Reading a nanobody interface through its substitutions

The target is a replication-relaxation protein from the Terrabacteria group, possibly a single domain of it: MQKIAKKQQREENILLSLKKLSYLSRSQLQILHDLGSARNASKVMKNLEQYVSSFRDGENIYYLNKEGRERVNSNKILKKTIQARHYIMRNSIYIGYGNPSTWKNEVKMGFKEIKNATVVCDALFQKDKVFHIVEVDHTQKMTKNRTKVEKYRKLIEYGLFERPPKFIWITTTELRRKQLLELCEGLEVHVFTVKDFH

The starting binder is a nanobody of 118 residues: EVQLQASGGGLVQPGGSLRLSCAASGITHGIVFTSWYRQAPGKQREVVATIADDGRTKYQDSVEGRFTISRDMAKNTVYLQMNSLKPEDTAVYFCNALVLLEGLILYWGQGTQVTVSS

Modelled complex:
Amino acid sequence: MQKIAKKQQREENILLSLKKLSYLSRSQLQILHDLGSARNASKVMKNLEQYVSSFRDGENIYYLNKEGRERVNSNKILKKTIQARHYIMRNSIYIGYGNPSTWKNEVKMGFKEIKNATVVCDALFQKDKVFHIVEVDHTQKMTKNRTKVEKYRKLIEYGLFERPPKFIWITTTELRRKQLLELCEGLEVHVFTVKDFH
Amino acid sequence: EVQLQASGGGLVQPGGSLRLSCAASGITHGIVFTSWYRQAPGKQREVVATIADDGRTKYQDSVEGRFTISRDMAKNTVYLQMNSLKPEDTAVYFCNALVLLEGLILYWGQGTQVTVSS
């Protein structure tokens, strides 16, 4: 009885994390839910195949299927996609910062009166009353990143933030880390690469 | 929809006092901070005072000690008590609020005129 209830609670927690985070790798689920070995994590996820779909991209990537969405009341219909890497990168920051309780995905930021100063971050959370803005740079053109940083500078200039926000970027290469550091000159920024989370 | 209504402006003599009100409607929670700004003729809009959701306050140097920002959570209203008013305080006063719900959006209210003149 105690083993069955504990197993069911873990399974529910796994499904809820997929609702919150969209796509998770086997290694991320392993860390997030204390699943021990890679073999045990794969076994746990196999037992959830009624509710979870997967595909391989280096390791297995998991997301809710229709039955899983119904079980946890998720409206987000997901599929196998090349864009899952974007979410895997974003979720590395979530886990690396200790699963912040204030974490929100895809937050629109701006002013009601200024139509051209709207930006959507990949995620937002608060730590010590400071907003932390999470941005993922997977395959984007650097010009798109530059435009986004310019919008953030306008938000700061126009007083959207009481305290200067901290920016957290995750990118794929050291070259792109350098480029992002240059784009963000004068901002409070930390730039990770995916290697920082292996 | 979130709306802010600023009121309480008027004409007052130097050394006098006014209390401005910024009433928020269309929202029950999620205000991160509320600020008062002012804009004098020919000048840029400048922040005067801010109150955060945890009660922290900040003031522009020129008004610190004379102005007090406060809030009434039951009325969903933020006040700016302006004492020892000077002709230099003459401006249109605006309030704004940063709101975090689905988005992080700064809303502005309409201005209220404050005129300090003998």

The site comprises the target's strand from V107 to F111, nearby K104, K112, K129 and F131, and a loop from G159 to R163. The binder's CDR3 lies along that strand, backbone to backbone, while CDR1 and CDR2 meet the loop. Numbering is sequential along each chain and follows no antibody scheme.

Every structure and every change in binding here is computed, with nothing measured. Each design is made from, and compared with, the best so far, called the baseline.

Q: Binder L104, in CDR3, hydrogen-bonds through its backbone to target K108 and G110 and rests against M109, F131, L160 and F161. What is the predicted consequence of L104Y?

A: Reduced binding. Tyrosine keeps the backbone bonds and reaches target V107 and L124, but leaves L160 and F161. Binder V32 and L100 also lose contacts, suggesting that the larger ring disturbs its neighbours.

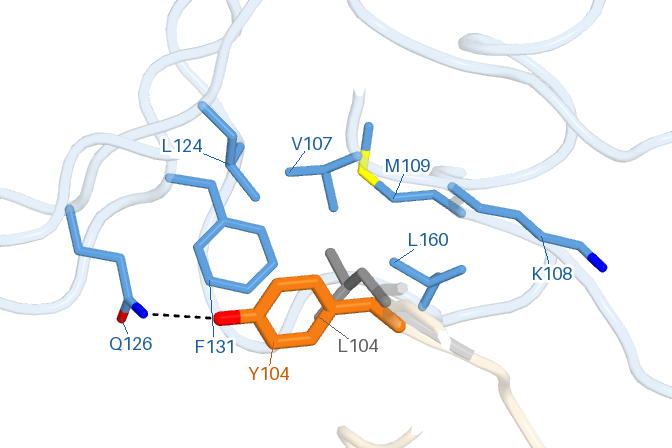
L104Y near target M109, F131 and L160, with the old side chain gray, the new one orange and target residues blue. Dashes in these pictures mark polar contacts in a single prediction; the description keeps to bonds found in a majority of the models.

Q: Binder L98, also in CDR3, lies against target L160. Will L98K let the binder engage more strongly in the model?

A: No, far less strongly, and the binder cannot be placed reliably. Burying a charge against a leucine is probably costly.

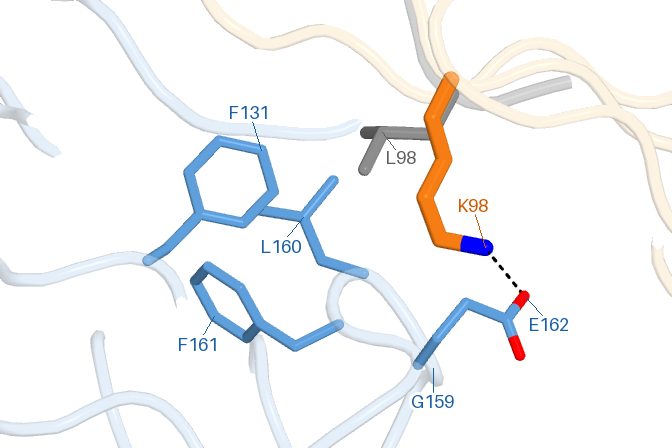
L98K with target F131, L160 and F161.

Q: Would you expect L98H, at that same contact with target L160, to help?

A: No, it is predicted to hinder engagement greatly, again leaving the complex uncertain. Histidine is polar even when uncharged, so this position seems to need a greasy side chain.

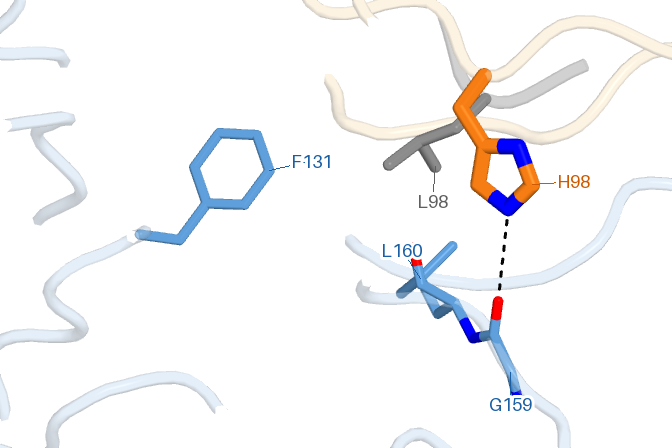
L98H with target F131, G159 and L160.

Q: In CDR3, binder E102 grazes target V107 and K108, and binder Y107 leans on target K112. Would E102L with Y107F tighten or loosen the modelled grip?

A: Loosen it. F107 still meets target K112 and binder T50 reaches E162, but L102 finds no lasting partner. Losing an acid near target lysines may matter, though neither substitution is tested alone.

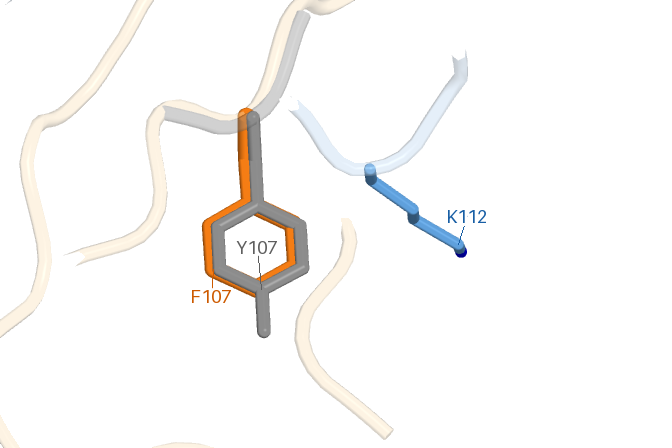
Y107F beside target K112.

Q: Binder G103, in CDR3, only brushes target V107 and K108. True or false: G103D would cost some predicted binding.

A: False; it gains binding, and G103D enters the baseline. Aspartate settles against target K108. A negative charge plausibly suits this lysine-rich surface, although no salt bridge appears.

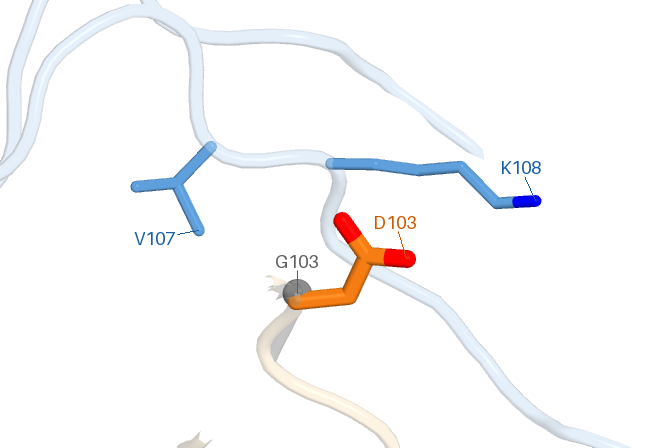
G103D with target V107 and K108.

Q: Binder L104 pairs with the target strand and touches M109, F131 and L160, while its neighbour I105 covers target G110, F111 and K112. What is predicted for L104V with I105A?

A: Greatly reduced binding, with no dependable arrangement of the complex. Both side chains shrink, probably removing too much nonpolar surface, but their effects cannot be separated.

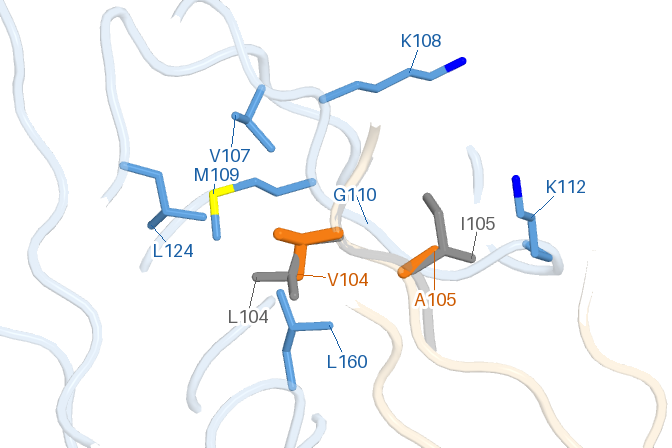
L104V and I105A along target V107 to G110, with K112 and L160.

Q: Binder F33, in CDR1, sits against target F161 and E162, and binder L98 against L160. Will F33I with L98I give stronger computed engagement?

A: No, weaker. I98 still touches target L160, but I33 retains only E162, and binder V32 leaves F131. A salt bridge from binder E1 to target K112 and a hydrogen bond from D103 to K108 do not compensate. Poorer nonpolar packing is a plausible cause.

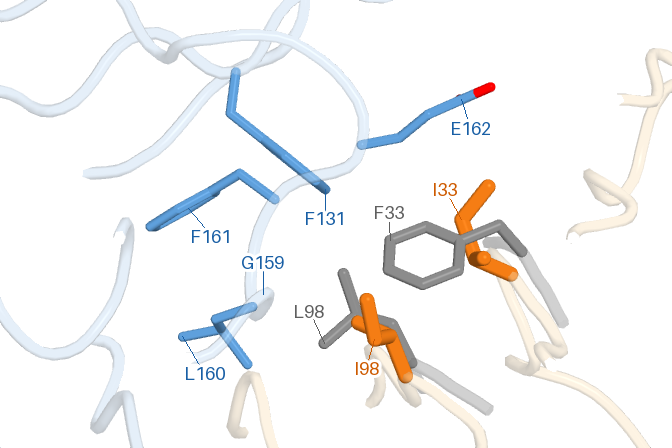
F33I and L98I with target F131, L160, F161 and E162.

Q: Would you expect L104I alone to help, where the binder's leucine meets target M109, F131 and L160?

A: No, it should hinder engagement severely, and the model finds no convincing placement. Isoleucine matches leucine in size but, like valine, branches next to the backbone. With tyrosine also faring worse, this pocket appears to select for leucine's shape.

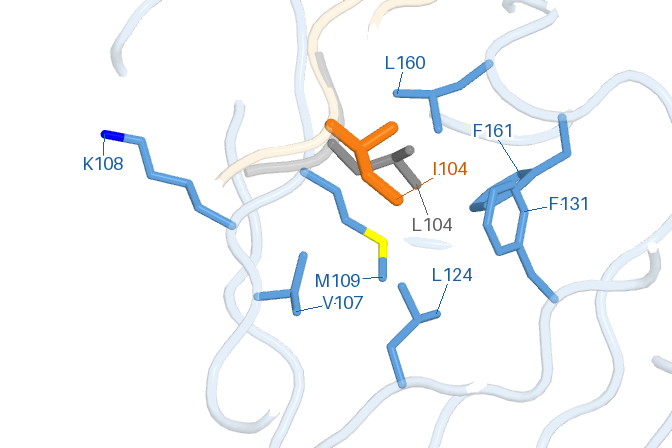
L104I among target M109, L124, F131 and L160.

Q: Binder L100, in CDR3, rests on target K104. Would L100T tighten or loosen the predicted grip?

A: Loosen it greatly. Threonine hardly reaches target K104. Leucine probably covers the hydrocarbon stem of that lysine in a way a short polar residue cannot.

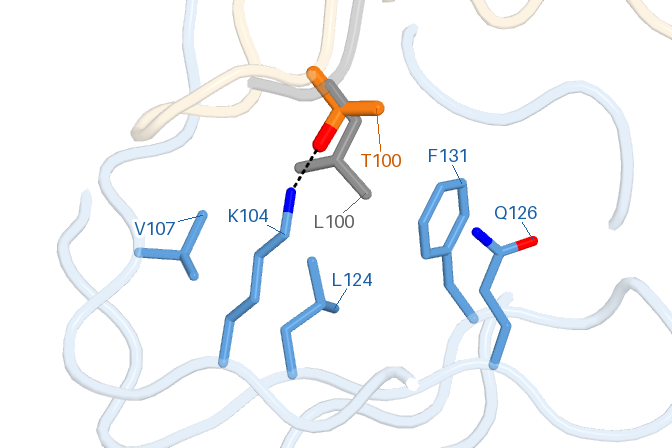
L100T with target K104, V107 and F131.

Q: Binder F33 contacts target F161 and E162, and binder Y107 contacts K112. True or false: F33V with Y107E would cost binding in the model.

A: True, much binding is lost, and the binder's position becomes uncertain. Glutamate might seem a natural partner for target K112, but two aromatic rings disappear together, and either loss could be responsible.

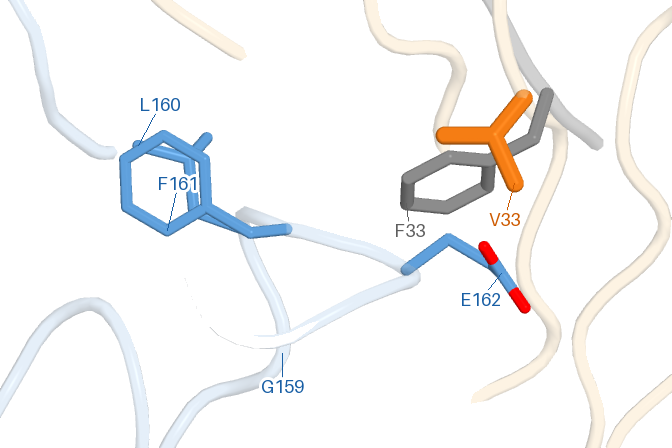
F33V beside target G159 to E162.

Q: Binder I105 lies over target G110, F111 and K112. How would you summarise the computed effect of I105M?

A: Essentially unaltered binding, so the baseline keeps isoleucine. Methionine holds target G110 and F111 while giving up K112. This position seems less particular about shape than its neighbour, binder L104.

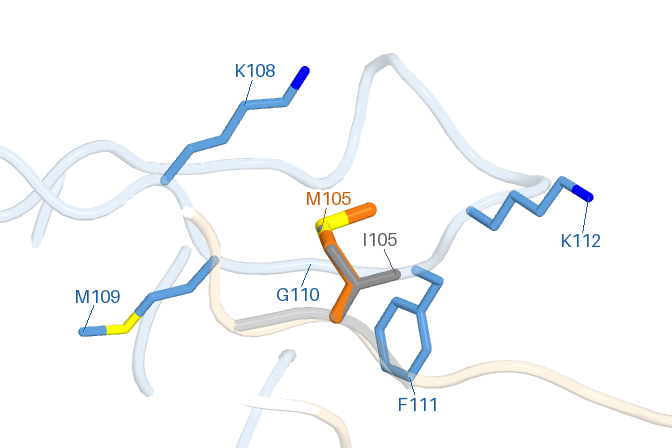
I105M over target K108 to K112.

Q: Binder D53, in CDR2, is at the fringe of target K129, and I105 still covers G110 to K112. Will D53L with I105M strengthen predicted engagement?

A: No, it weakens it. M105 keeps those contacts, while L53 has no consistent partner. Binder D54 gains a salt bridge to target K129, but binder R56 also approaches that like charge. Since I105M alone changes little, the likelier cause is losing the acid near K129.

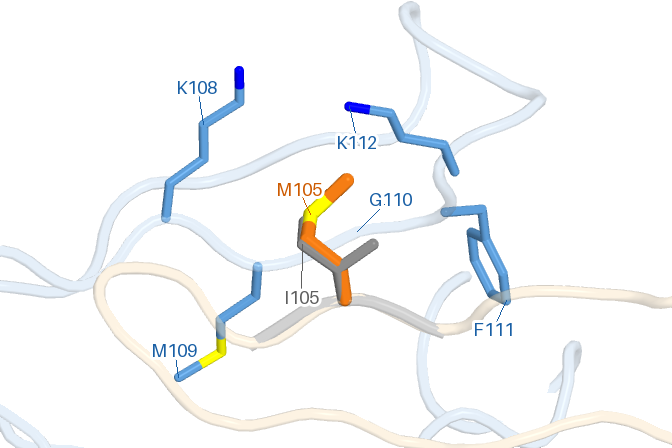
I105M with target G110, F111 and K112.

Q: Would you expect L100S to help, replacing the binder leucine that lies on target K104?

A: No, it should hinder engagement. In the model, serine hydrogen-bonds to target K104, and binder E1 forms a salt bridge with K112. These may explain why it suffers less than threonine, yet neither polar residue matches leucine.

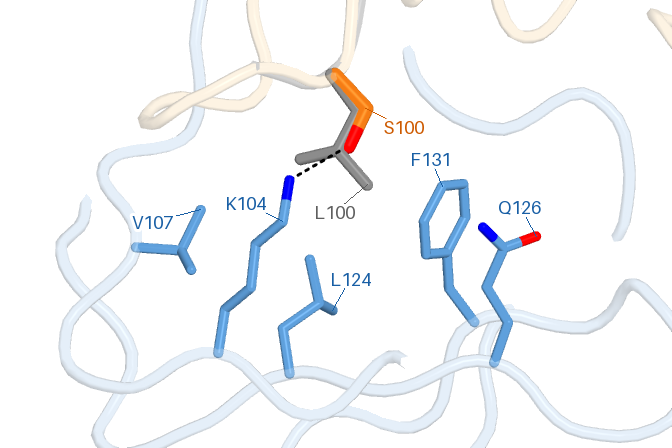
L100S with target K104, Q126 and F131.

Q: Binder F33 touches target F161 and E162, whereas binder K58, in CDR2, has no regular contact. Would F33R with K58D tighten or loosen the computed grip?

A: Tighten it, and both join the baseline. R33 hydrogen-bonds to the backbone of target G159 and L160 and stays against E162. However, D58 sits near the like charge of E162, and binder L104 loses L160. Arginine's reach to the loop backbone is an appealing explanation, but neither substitution is tested separately.

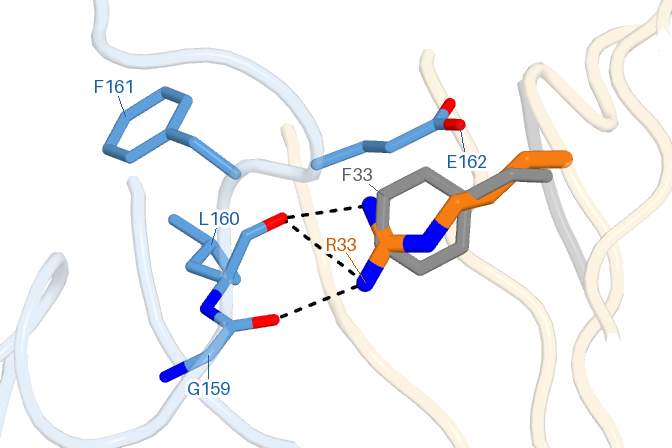
F33R beside target G159, L160, F161 and E162.

Q: Binder D54, in CDR2, lies against target K129. True or false: D54L would cost predicted binding.

A: True, and the loss is large. Leucine makes only glancing contact with target K129, and a hydrogen bond from binder D103 to the K108 backbone does not make up for it. As with D53, an acid seems better suited near this lysine.

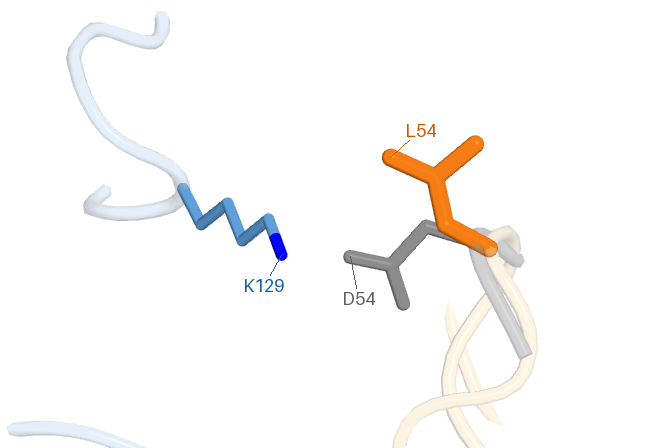
D54L beside target K129.

Q: Binder L98 meets target L160, and binder I105 spans G110 to K112. What does the model make of L98D with I105V?

A: Sharply reduced binding, without a trustworthy structure. A charge at binder position 98 fits the pattern set by lysine and histidine, although the smaller valine may contribute too.

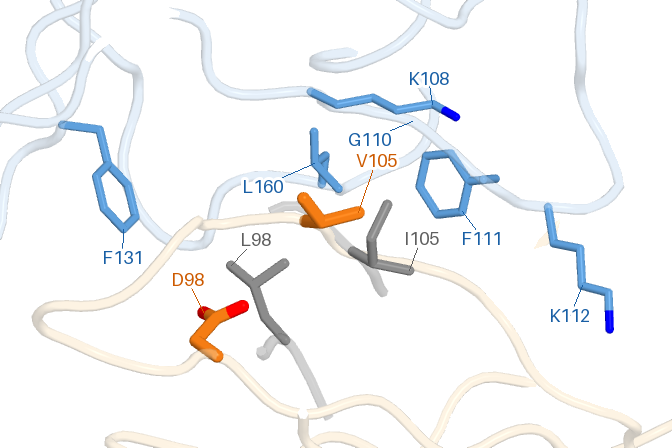
I105V and L98D with target G110, F111, K112 and L160.

Q: Binder L106, in CDR3, hydrogen-bonds through its backbone to target G110 and K112 and touches F111. Will L106A let the binder engage more strongly in the prediction?

A: Yes, more strongly, and L106A joins the baseline. Alanine keeps all those contacts. Binder I105 leaves target G110 and F111, but the binder's framework Y37 now reaches F111 and hydrogen-bonds to the backbone of Y158 and G159. The smaller residue probably lets the framework come closer.

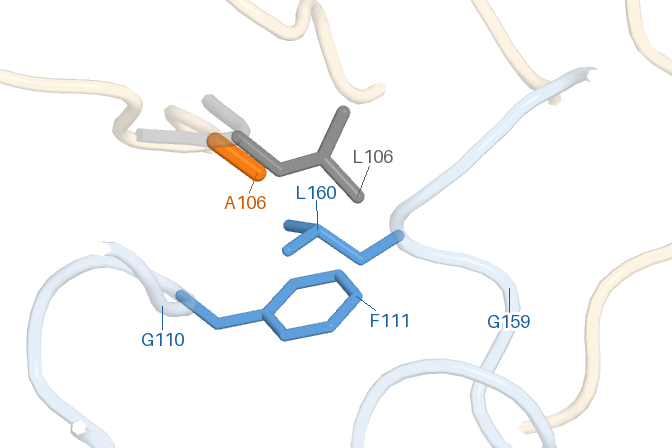
L106A with target G110, F111, G159 and L160.

Q: Binder N96, at the base of CDR3, touches target F111. Would you expect N96Y to help?

A: No, it is predicted to hinder engagement. Y96 keeps target F111 and hydrogen-bonds to the backbone of G159 and L160, but binder Y37 loses its contacts with F111, Y158 and G159. The two tyrosines apparently compete for one space.

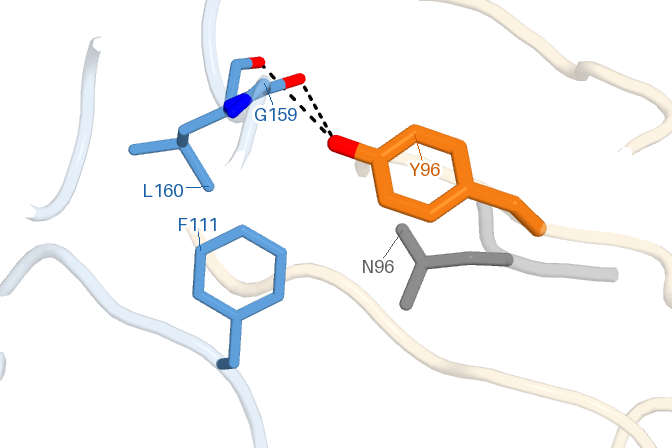
N96Y with target F111, G159 and L160.

The best design overall carries F33R, K58D, G103D and L106A. Its modelled interface is confident, and it is predicted to bind far better than the starting nanobody: EVQLQASGGGLVQPGGSLRLSCAASGITHGIVRTSWYRQAPGKQREVVATIADDGRTDYQDSVEGRFTISRDMAKNTVYLQMNSLKPEDTAVYFCNALVLLEDLIAYWGQGTQVTVSS

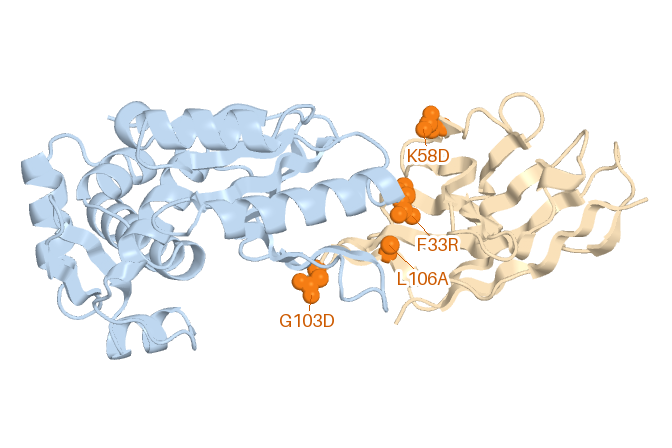
The final complex, with the target pale blue, the binder pale orange and side chains that differ from the start as orange spheres.

So what does this target want? The predictions favor a CDR3 whose backbone pairs with target K108, G110 and K112 through binder positions 104 and 106. Around that pairing they favor leucines: binder L104 against target M109 and F131, L98 against L160, and L100 against K104 and F131. Binder position 105 accepts isoleucine or methionine.

They also favor small residues at binder positions 106 and 96, apparently leaving Y37 room to reach target F111 and the backbone of Y158 and G159. Acids suit binder position 103, beside target K108, and positions 53 and 54, near K129. Binder R33, supported only in combination with D58, bonds to the target's loop backbone, while R56 forms a salt bridge with E162.

The changes to avoid, by these predictions, are polar or charged residues at binder position 98, short polar ones at 100, tyrosine or branching next to the backbone at 104, leucine in place of the CDR2 aspartates, and bulk at 96 that displaces Y37.